User: The target is flagellar biosynthesis protein FlgN, from Enterobacterales.

Target sequence: MENLRSILTKIEDTMVELEAILAEEMNQLRRPQINPVSLQIVADTKSRLLSTISYYDELRRQEELRLNLEAPYYQNAAFSRSWKNITERVTSANQYNQNIYSLLDIHMQKINNLKTIVNKAENGTALYSQDGQSRAGRSGKVYNFSI

Starting minibinder: HISSSSVLPLVSYVTRMARRALFKAKRSDDDDDDDDDGVIILLSLFYQLLNLFDHFFEILISS

Co-folded model of the target and the binder:
């Protein structure tokens, strides 16, 4: 009983940290130009928190089998309250995720547009020295190191 | 079906790949395109983490 209570508390506390990191992820992605260093720190933290939640959720399921209990723990008011708190936070985190999908799409589109412009400039330069158009302007770089 | 035990190795793998790509892009001063590739891989990591959360959300709420 105390073990399951500790597991549920850990999941809830980790979800609070995850919501904070999701808010920071949105702040970083709202920047007109991504700072890769800051965003990598967010990614590392988010990955750790998701791993922690997954680990403790597996422990929770093992305790359910041992105690013959199952979520949402209707038969125990304290566990039922903890579970409701967890699911409310997961639902809130899911709302953050919907906004993050949109922000990621915007940045991916910006990068793809910039790559198209750069590829045209490189191909234009390659046209002065070669007859063929190619995304393989990078294949010339490979040959540069064969010596 | 992705179980919760299979989620932990995937998250670790994707995080390491994104770190390698970003670290590689910073060390490659000779290739400007690699900086954008590092950011694309980093953004792709966030898509993977969103998908991972969506699976976790479905498992947790559905139980």
């Amino acid at each position: 009983m105390e073990n399951l209570r500790s597991i549920l508390t850990k999941i809830e506390d980790t979800m609070v940290e995850l919501e904070a990191i999701l808010a920071e992820e949105m702040n970083q992605l709202r920047r007109p130009q991504i700072n890769p260093v800051s965003l990598q720190i967010v990614a590392d933290t988010k990955s750790r928190l998701l791993s922690t939640i997954s680990y403790y959720d597996e422990l929770r399921r093992q305790e359910e089998l041992r105690l013959n209990l199952e979520a949402p723990y209707y038969q125990n008011a304290a566990f039922s309250r903890s579970w409701k708190n967890i699911t409310e936070r997961v639902t809130s985190a899911n709302q953050y995720n919907q906004n993050i999908y949109s922000l990621l799409d915007i940045h991916m589109q910006k990068i793809n547009n910039l790559k198209t412009i750069v590829n045209k400039a490189e191909n234009g330069t390659a046209l002065y020295s070669q007859d063929g158009q190619s995304r393989a302007g990078r294949s010339g770089k490979v040959y540069n190191f064969s010596i | 079906h992705i179980s919760s035990s299979s989620v932990l190795p995937l998250v670790s793998y994707v995080t390491r790949m994104a770190r390698r790509a970003l670290f590689k892009a910073k060390r490659s001063d000779d290739d400007d395109d690699d900086d954008d590739d590092g950011v694309i891989i980093l953004l792709s990591l966030f898509y993977q983490l969103l998908n991972l959360f969506d699976h976790f959300f479905e498992i947790l709420i559905s139980s």

Advisor: All structures and binding outcomes here are predictions, with no experimental measurements behind them.

User: Could D33Y, in a binder loop, and I40Y, in helix 2, tighten the hold on the target? Neither original residue has reliable contacts, since the starting binder cannot be confidently placed.

Advisor: No, the predicted hold stays similar, and the placement remains uncertain. The starting sequence stays the working design, which changes only when a variant improves on it.

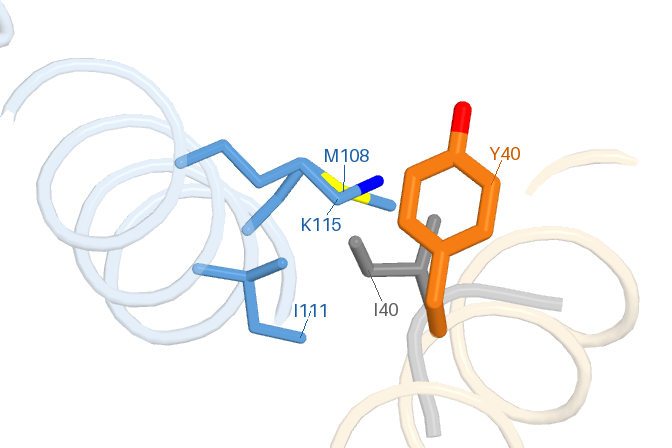
Binder replacement I40Y, with the old side chain gray, the new one orange, and target M108, I111 and K115 blue. The close-ups each come from a single predicted structure, whose polar contacts are dashed; a bond that most other predictions lack is treated as absent in the text.

User: Explain what L42Q and F57I, both in helix 2 with no known partners, do to binding.

Advisor: They impair predicted binding. With no dependable model of either complex, contacts cannot say why.

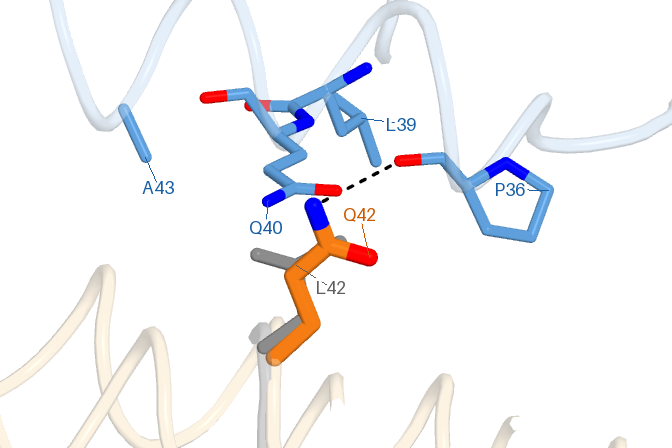
L42Q beside target P36, L39, Q40 and A43.

User: If the unplaced binder took S4V in helix 1, F46Y in helix 2 and S63N at its tail, would binding suffer?

Advisor: Yes, binding is expected to suffer. The binder's position stays unresolved, as does the cause.

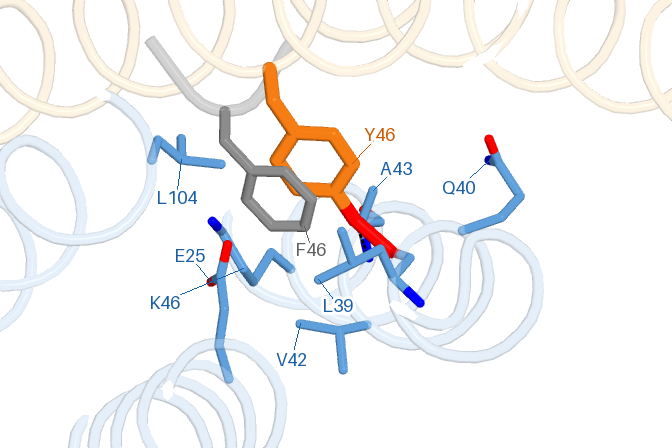
F46Y near target E25, L39, A43 and L104.

User: Could V11I in helix 1, Y47N in helix 2 and S63N, again without established contacts, give a tighter hold?

Advisor: No, the computed hold is looser, with no trustworthy structure to explain it.

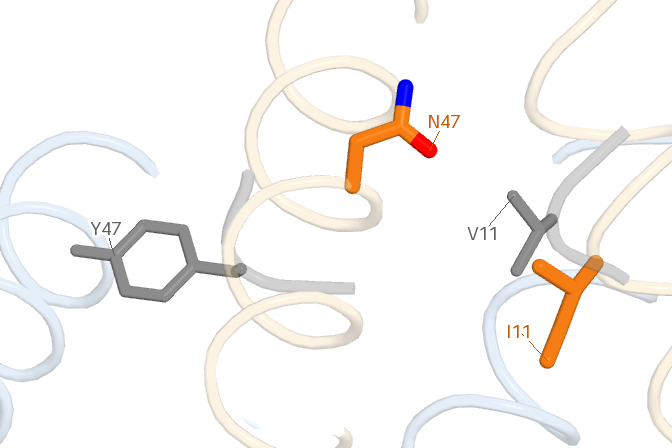
Y47N and V11I, with the old binder laid onto the new pose and no target residue close enough to draw.

User: What do L42F and L50A, at helix 2 positions with undefined partners, do to binding?

Advisor: They greatly enhance predicted binding, and this becomes the working design. The binder now docks convincingly: F42 rests against target P36 and L39, while A50 meets target Y101 and makes a backbone hydrogen bond with N97. The ring may cover a nonpolar patch better, or alanine may relieve crowding, but neither replacement is tested alone.

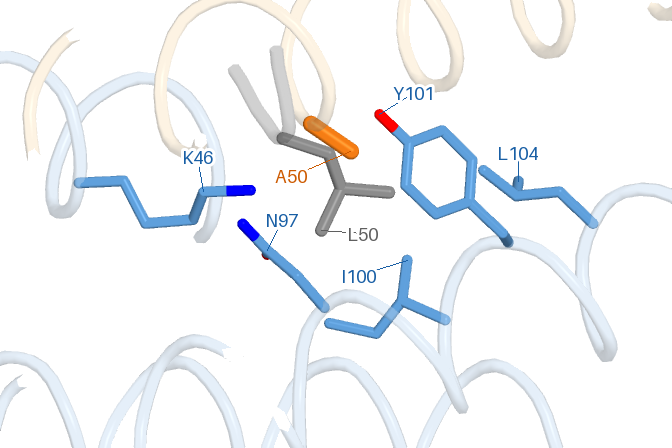
L50A among target K46, N97, I100, Y101 and L104.

User: Would binding suffer with F46V, D54M and F56M in helix 2? F46 touches target L39, A43 and L104; D54 hydrogen-bonds to target N97 and Y101; F56 covers target L50, I53 and S54.

Advisor: Yes, modelled binding suffers badly, and the docking becomes unreliable. Removing two aromatic rings and a hydrogen-bonding carboxylate probably strips away too much support.

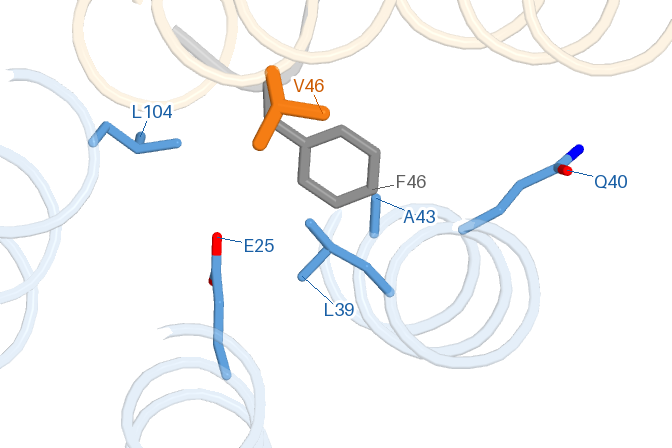
F46V near target L39, A43 and L104.

User: Could D36I, S44E and Y47K in helix 2 tighten the hold? D36 lies against target I111 and K115, S44 grazes target M108, and Y47 contacts target Y101, L104 and M108.

Advisor: Yes, the predicted hold is tighter, and all three join the working design. I36 meets target L114 and K115, and E44 leans on target M108. K47 keeps the tyrosine's partners and adds a salt bridge to target D105. That charge pairing and the more hydrophobic I36 may both contribute.

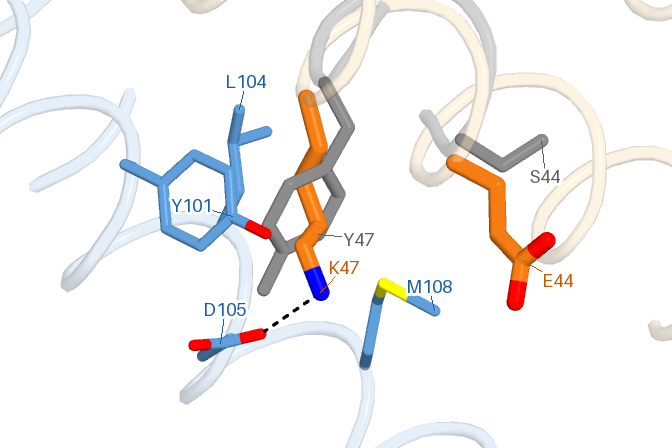
Y47K and S44E with target Y101, L104, D105 and M108.

User: Explain the effect of L22V in helix 1 with F42L and F46M. Binder L22 touches target P36 and V37, while the phenylalanines flank target L39.

Advisor: They impair computed binding. V22 meets target Q40 instead, while L42 and M46 keep the old partners and add target Q40 and E25, respectively. The smaller side chains may fill this surface less snugly.

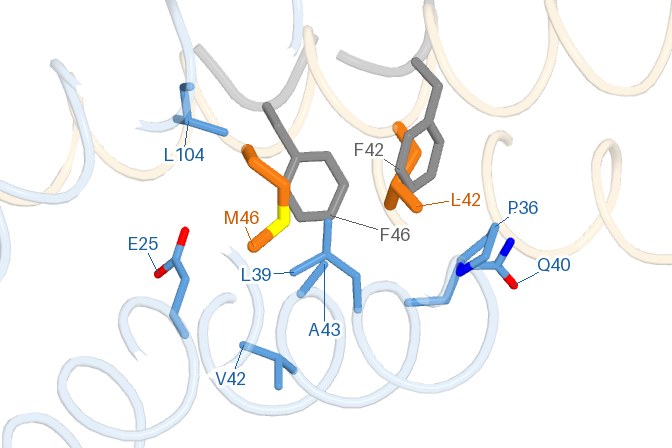
F46M and F42L near target E25, P36, L39 and Q40.

User: Would T15V, K47R and N51I hurt binding? T15, in helix 1, hydrogen-bonds to target Q40 and S47; K47 pairs with target D105; N51 touches target Y101.

Advisor: No, predicted binding holds steady, so the working design stands. V15 loses the bond to target S47 but reaches D44, R47 preserves the salt bridge, and I51 still touches target Y101. Small gains and losses may cancel.

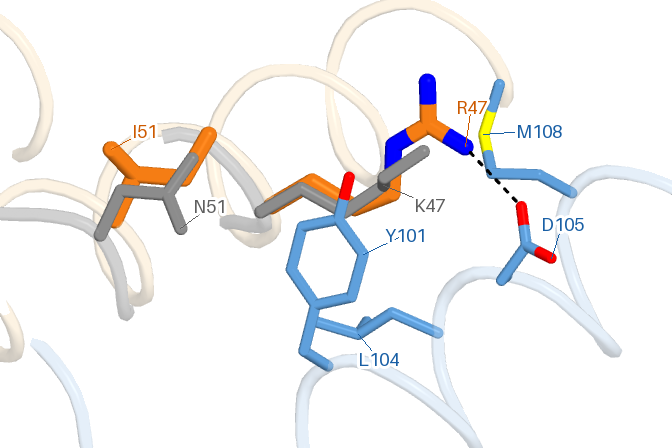
K47R and N51I beside target Y101, L104 and D105.

User: Could K47E and L49A strengthen the hold? K47 bridges to target D105, and nearby L49 sits against target A43.

Advisor: No, the modelled hold is far looser, with no credible placement. Glutamate would plausibly repel target D105, though trimming the leucine may also cost packing.

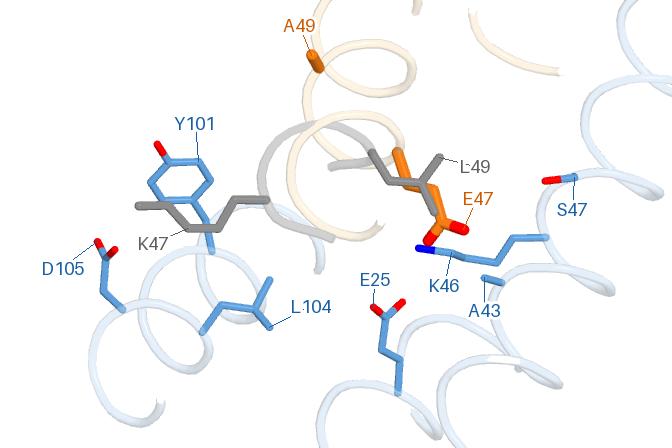
K47E and L49A laid onto the earlier design's pose, near target A43, Y101 and D105.

User: What do V11W, L22R and F56Y do to binding? V11, in helix 1, contacts target S47 and L50; binder L22 meets target P36 and V37; F56 covers target L50, I53 and S54.

Advisor: They severely impair predicted binding and leave the complex ill-defined. Added bulk, charge or polarity may disturb these largely nonpolar contacts, but no single culprit emerges.

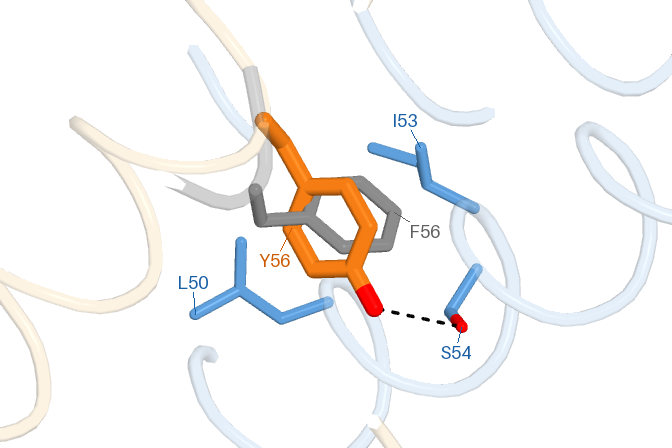
F56Y beside target L50, I53 and S54.

User: With L22D, Q48E and F53Q, would binding suffer? Binder L22 touches target P36 and V37. In helix 2, Q48 has no consistent partner, and F53 nestles against target L18, K46 and L50.

Advisor: Yes, computed binding suffers greatly. Neither D22 nor E48 engages the target steadily, while Q53 touches target L22 and L50 and hydrogen-bonds to N97. The new bond probably cannot repay the lost hydrophobic packing.

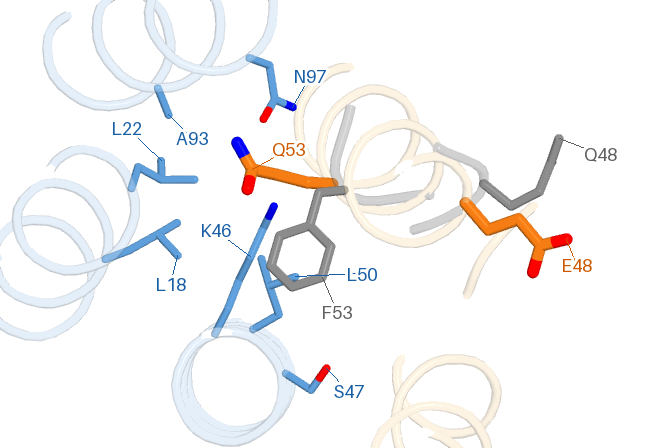
F53Q and Q48E with target L18, L22, K46, L50 and N97.

User: Could L45D and D54N in helix 2 give a firmer hold? L45 makes no lasting target contact, and D54 hydrogen-bonds to target N97.

Advisor: No, the predicted hold is much looser, and the new contacts are uncertain. Aspartate at 45 may destabilize the binder's own fold, or asparagine at 54 may accept hydrogen bonds less well.

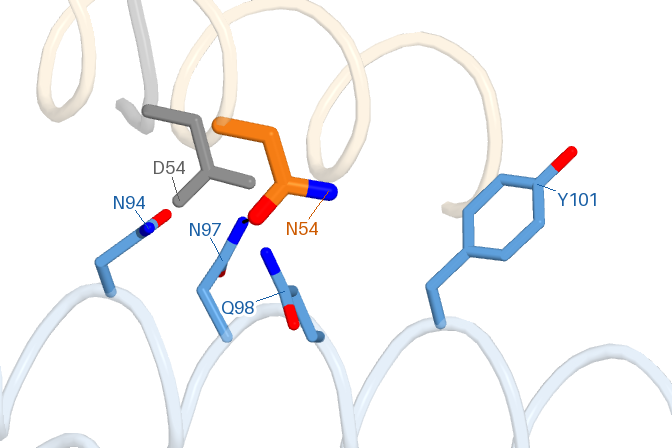
D54N near target N94, N97, Q98 and Y101.

User: Explain how K47R, F53M and I59R affect binding. K47 pairs with target D105, F53 contacts target L18, K46 and L50, and I59, late in helix 2, lacks a regular partner.

Advisor: They impair modelled binding. R47 keeps the bridge, M53 adds target L22 and N97, and R59 brushes target R61. The contacts offer no clear cause. Since K47R also appears in a neutral design, the lost ring or the added charge at 59 seems more suspect.

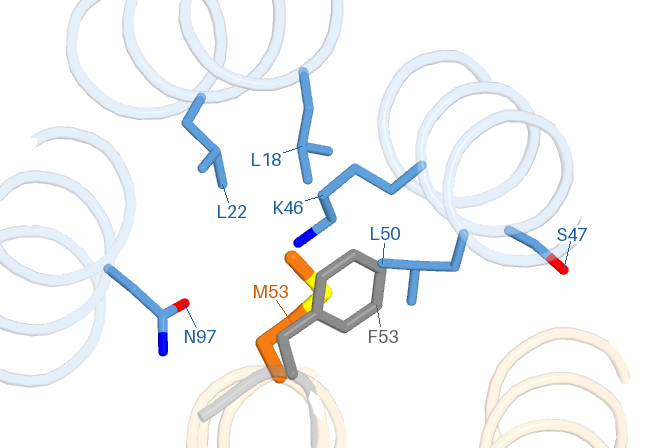
F53M among target L18, L22, K46, L50 and N97.

User: Would binding suffer from L8A, L49S and I61K? L8, in helix 1, lies along target L50, S51 and S54; L49 touches target A43; I61 meets target V90.

Advisor: Yes, predicted binding suffers heavily, and the binder has no reliable position. Losing hydrophobic contacts on both helices at once is a likely reason.

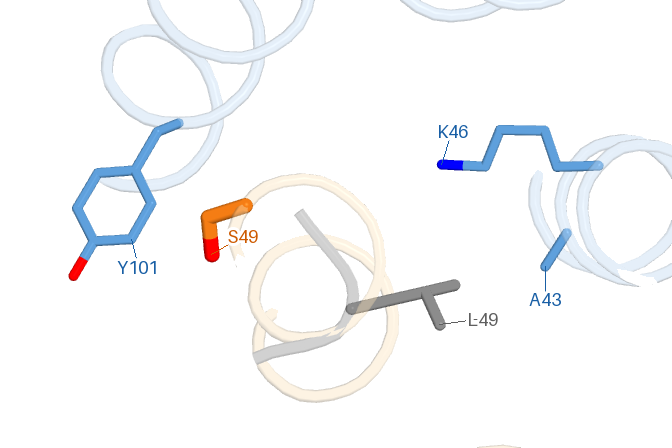
L49S laid onto the earlier design's pose, near target A43, K46 and Y101.

User: Could L8F, A50E and N51R tighten the hold? L8 contacts target L50, S51 and S54; A50 only skims target N97 and Y101; N51 rests on that same tyrosine.

Advisor: No, the computed hold is looser. F8 keeps the same neighbours, and R51 hardly reaches target Y101. E50 forms a salt bridge with target K46 but sits near target E25, whose like charge may offset the gain.

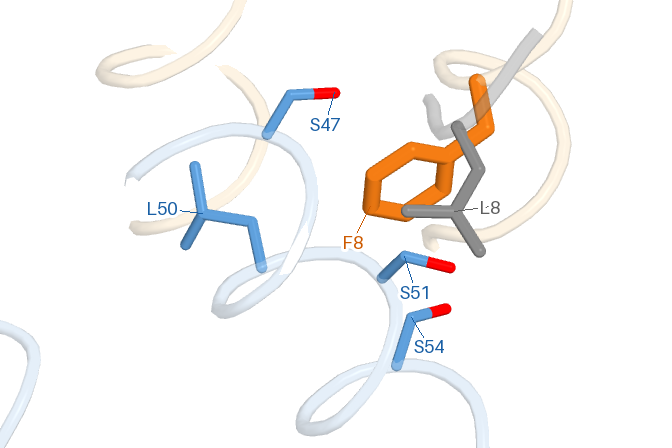
L8F beside target S47, L50, S51 and S54.

User: What do F46Y and A50L do to binding? F46 lies against target L39, A43 and L104, and A50 lightly contacts target N97 and Y101.

Advisor: They enhance predicted binding, and both enter the working design. Y46 retains the ring's contacts and hydrogen-bonds to target E25. Binder L50 presses against target I100 and Y101, with a backbone hydrogen bond to N97. Both may help, but context seems to matter: F46Y also occurs in an earlier, poorer design, and the starting binder already has L50.

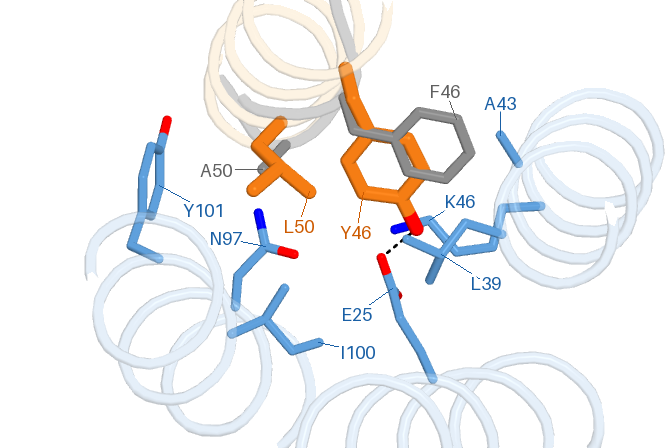
F46Y and A50L with target E25, L39, N97, I100 and Y101.

User: Which design is best overall, and what does this target want from a binder?

Advisor: The best is the latest working design: HISSSSVLPLVSYVTRMARRALFKAKRSDDDDDDDIDGVIIFLELYKQLLNLFDHFFEILISS

It differs from the start by D36I, L42F, S44E, F46Y and Y47K, and is predicted to bind far better, with a confidently modelled interface.

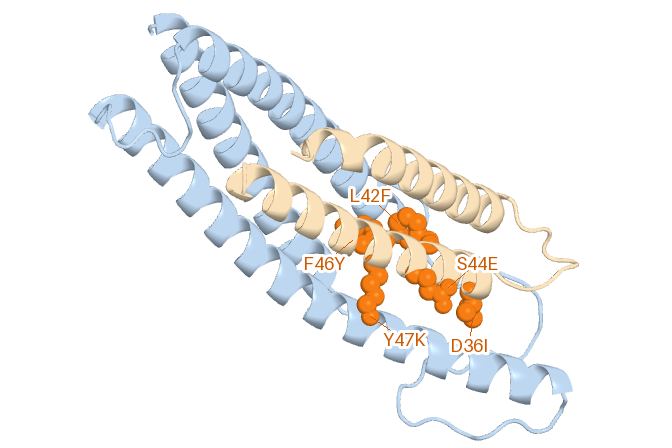
The whole final complex, with the target pale blue, the binder pale orange and side chains that differ from the start as orange spheres.

The predictions favor a long hydrophobic face on binder helix 2: I36 against target L114 and V118, F42 against target P36 and L39, and L50 against target I100 and Y101. Binder F53 and F56 supply rings around target L50, and I61 reaches target V90. Helix 1 supports this face with leucines at 8 and 22.

They also favor matched polar groups: tyrosine at 46 for target E25, a positive side chain at 47 for target D105, and aspartate at 54 for target N97 and Y101. They argue against shrinking the aromatic residues, trimming binder L49, or placing acids at binder positions 22, 45, 47 and 50. Because every design combines replacements, each single-position preference remains an inference.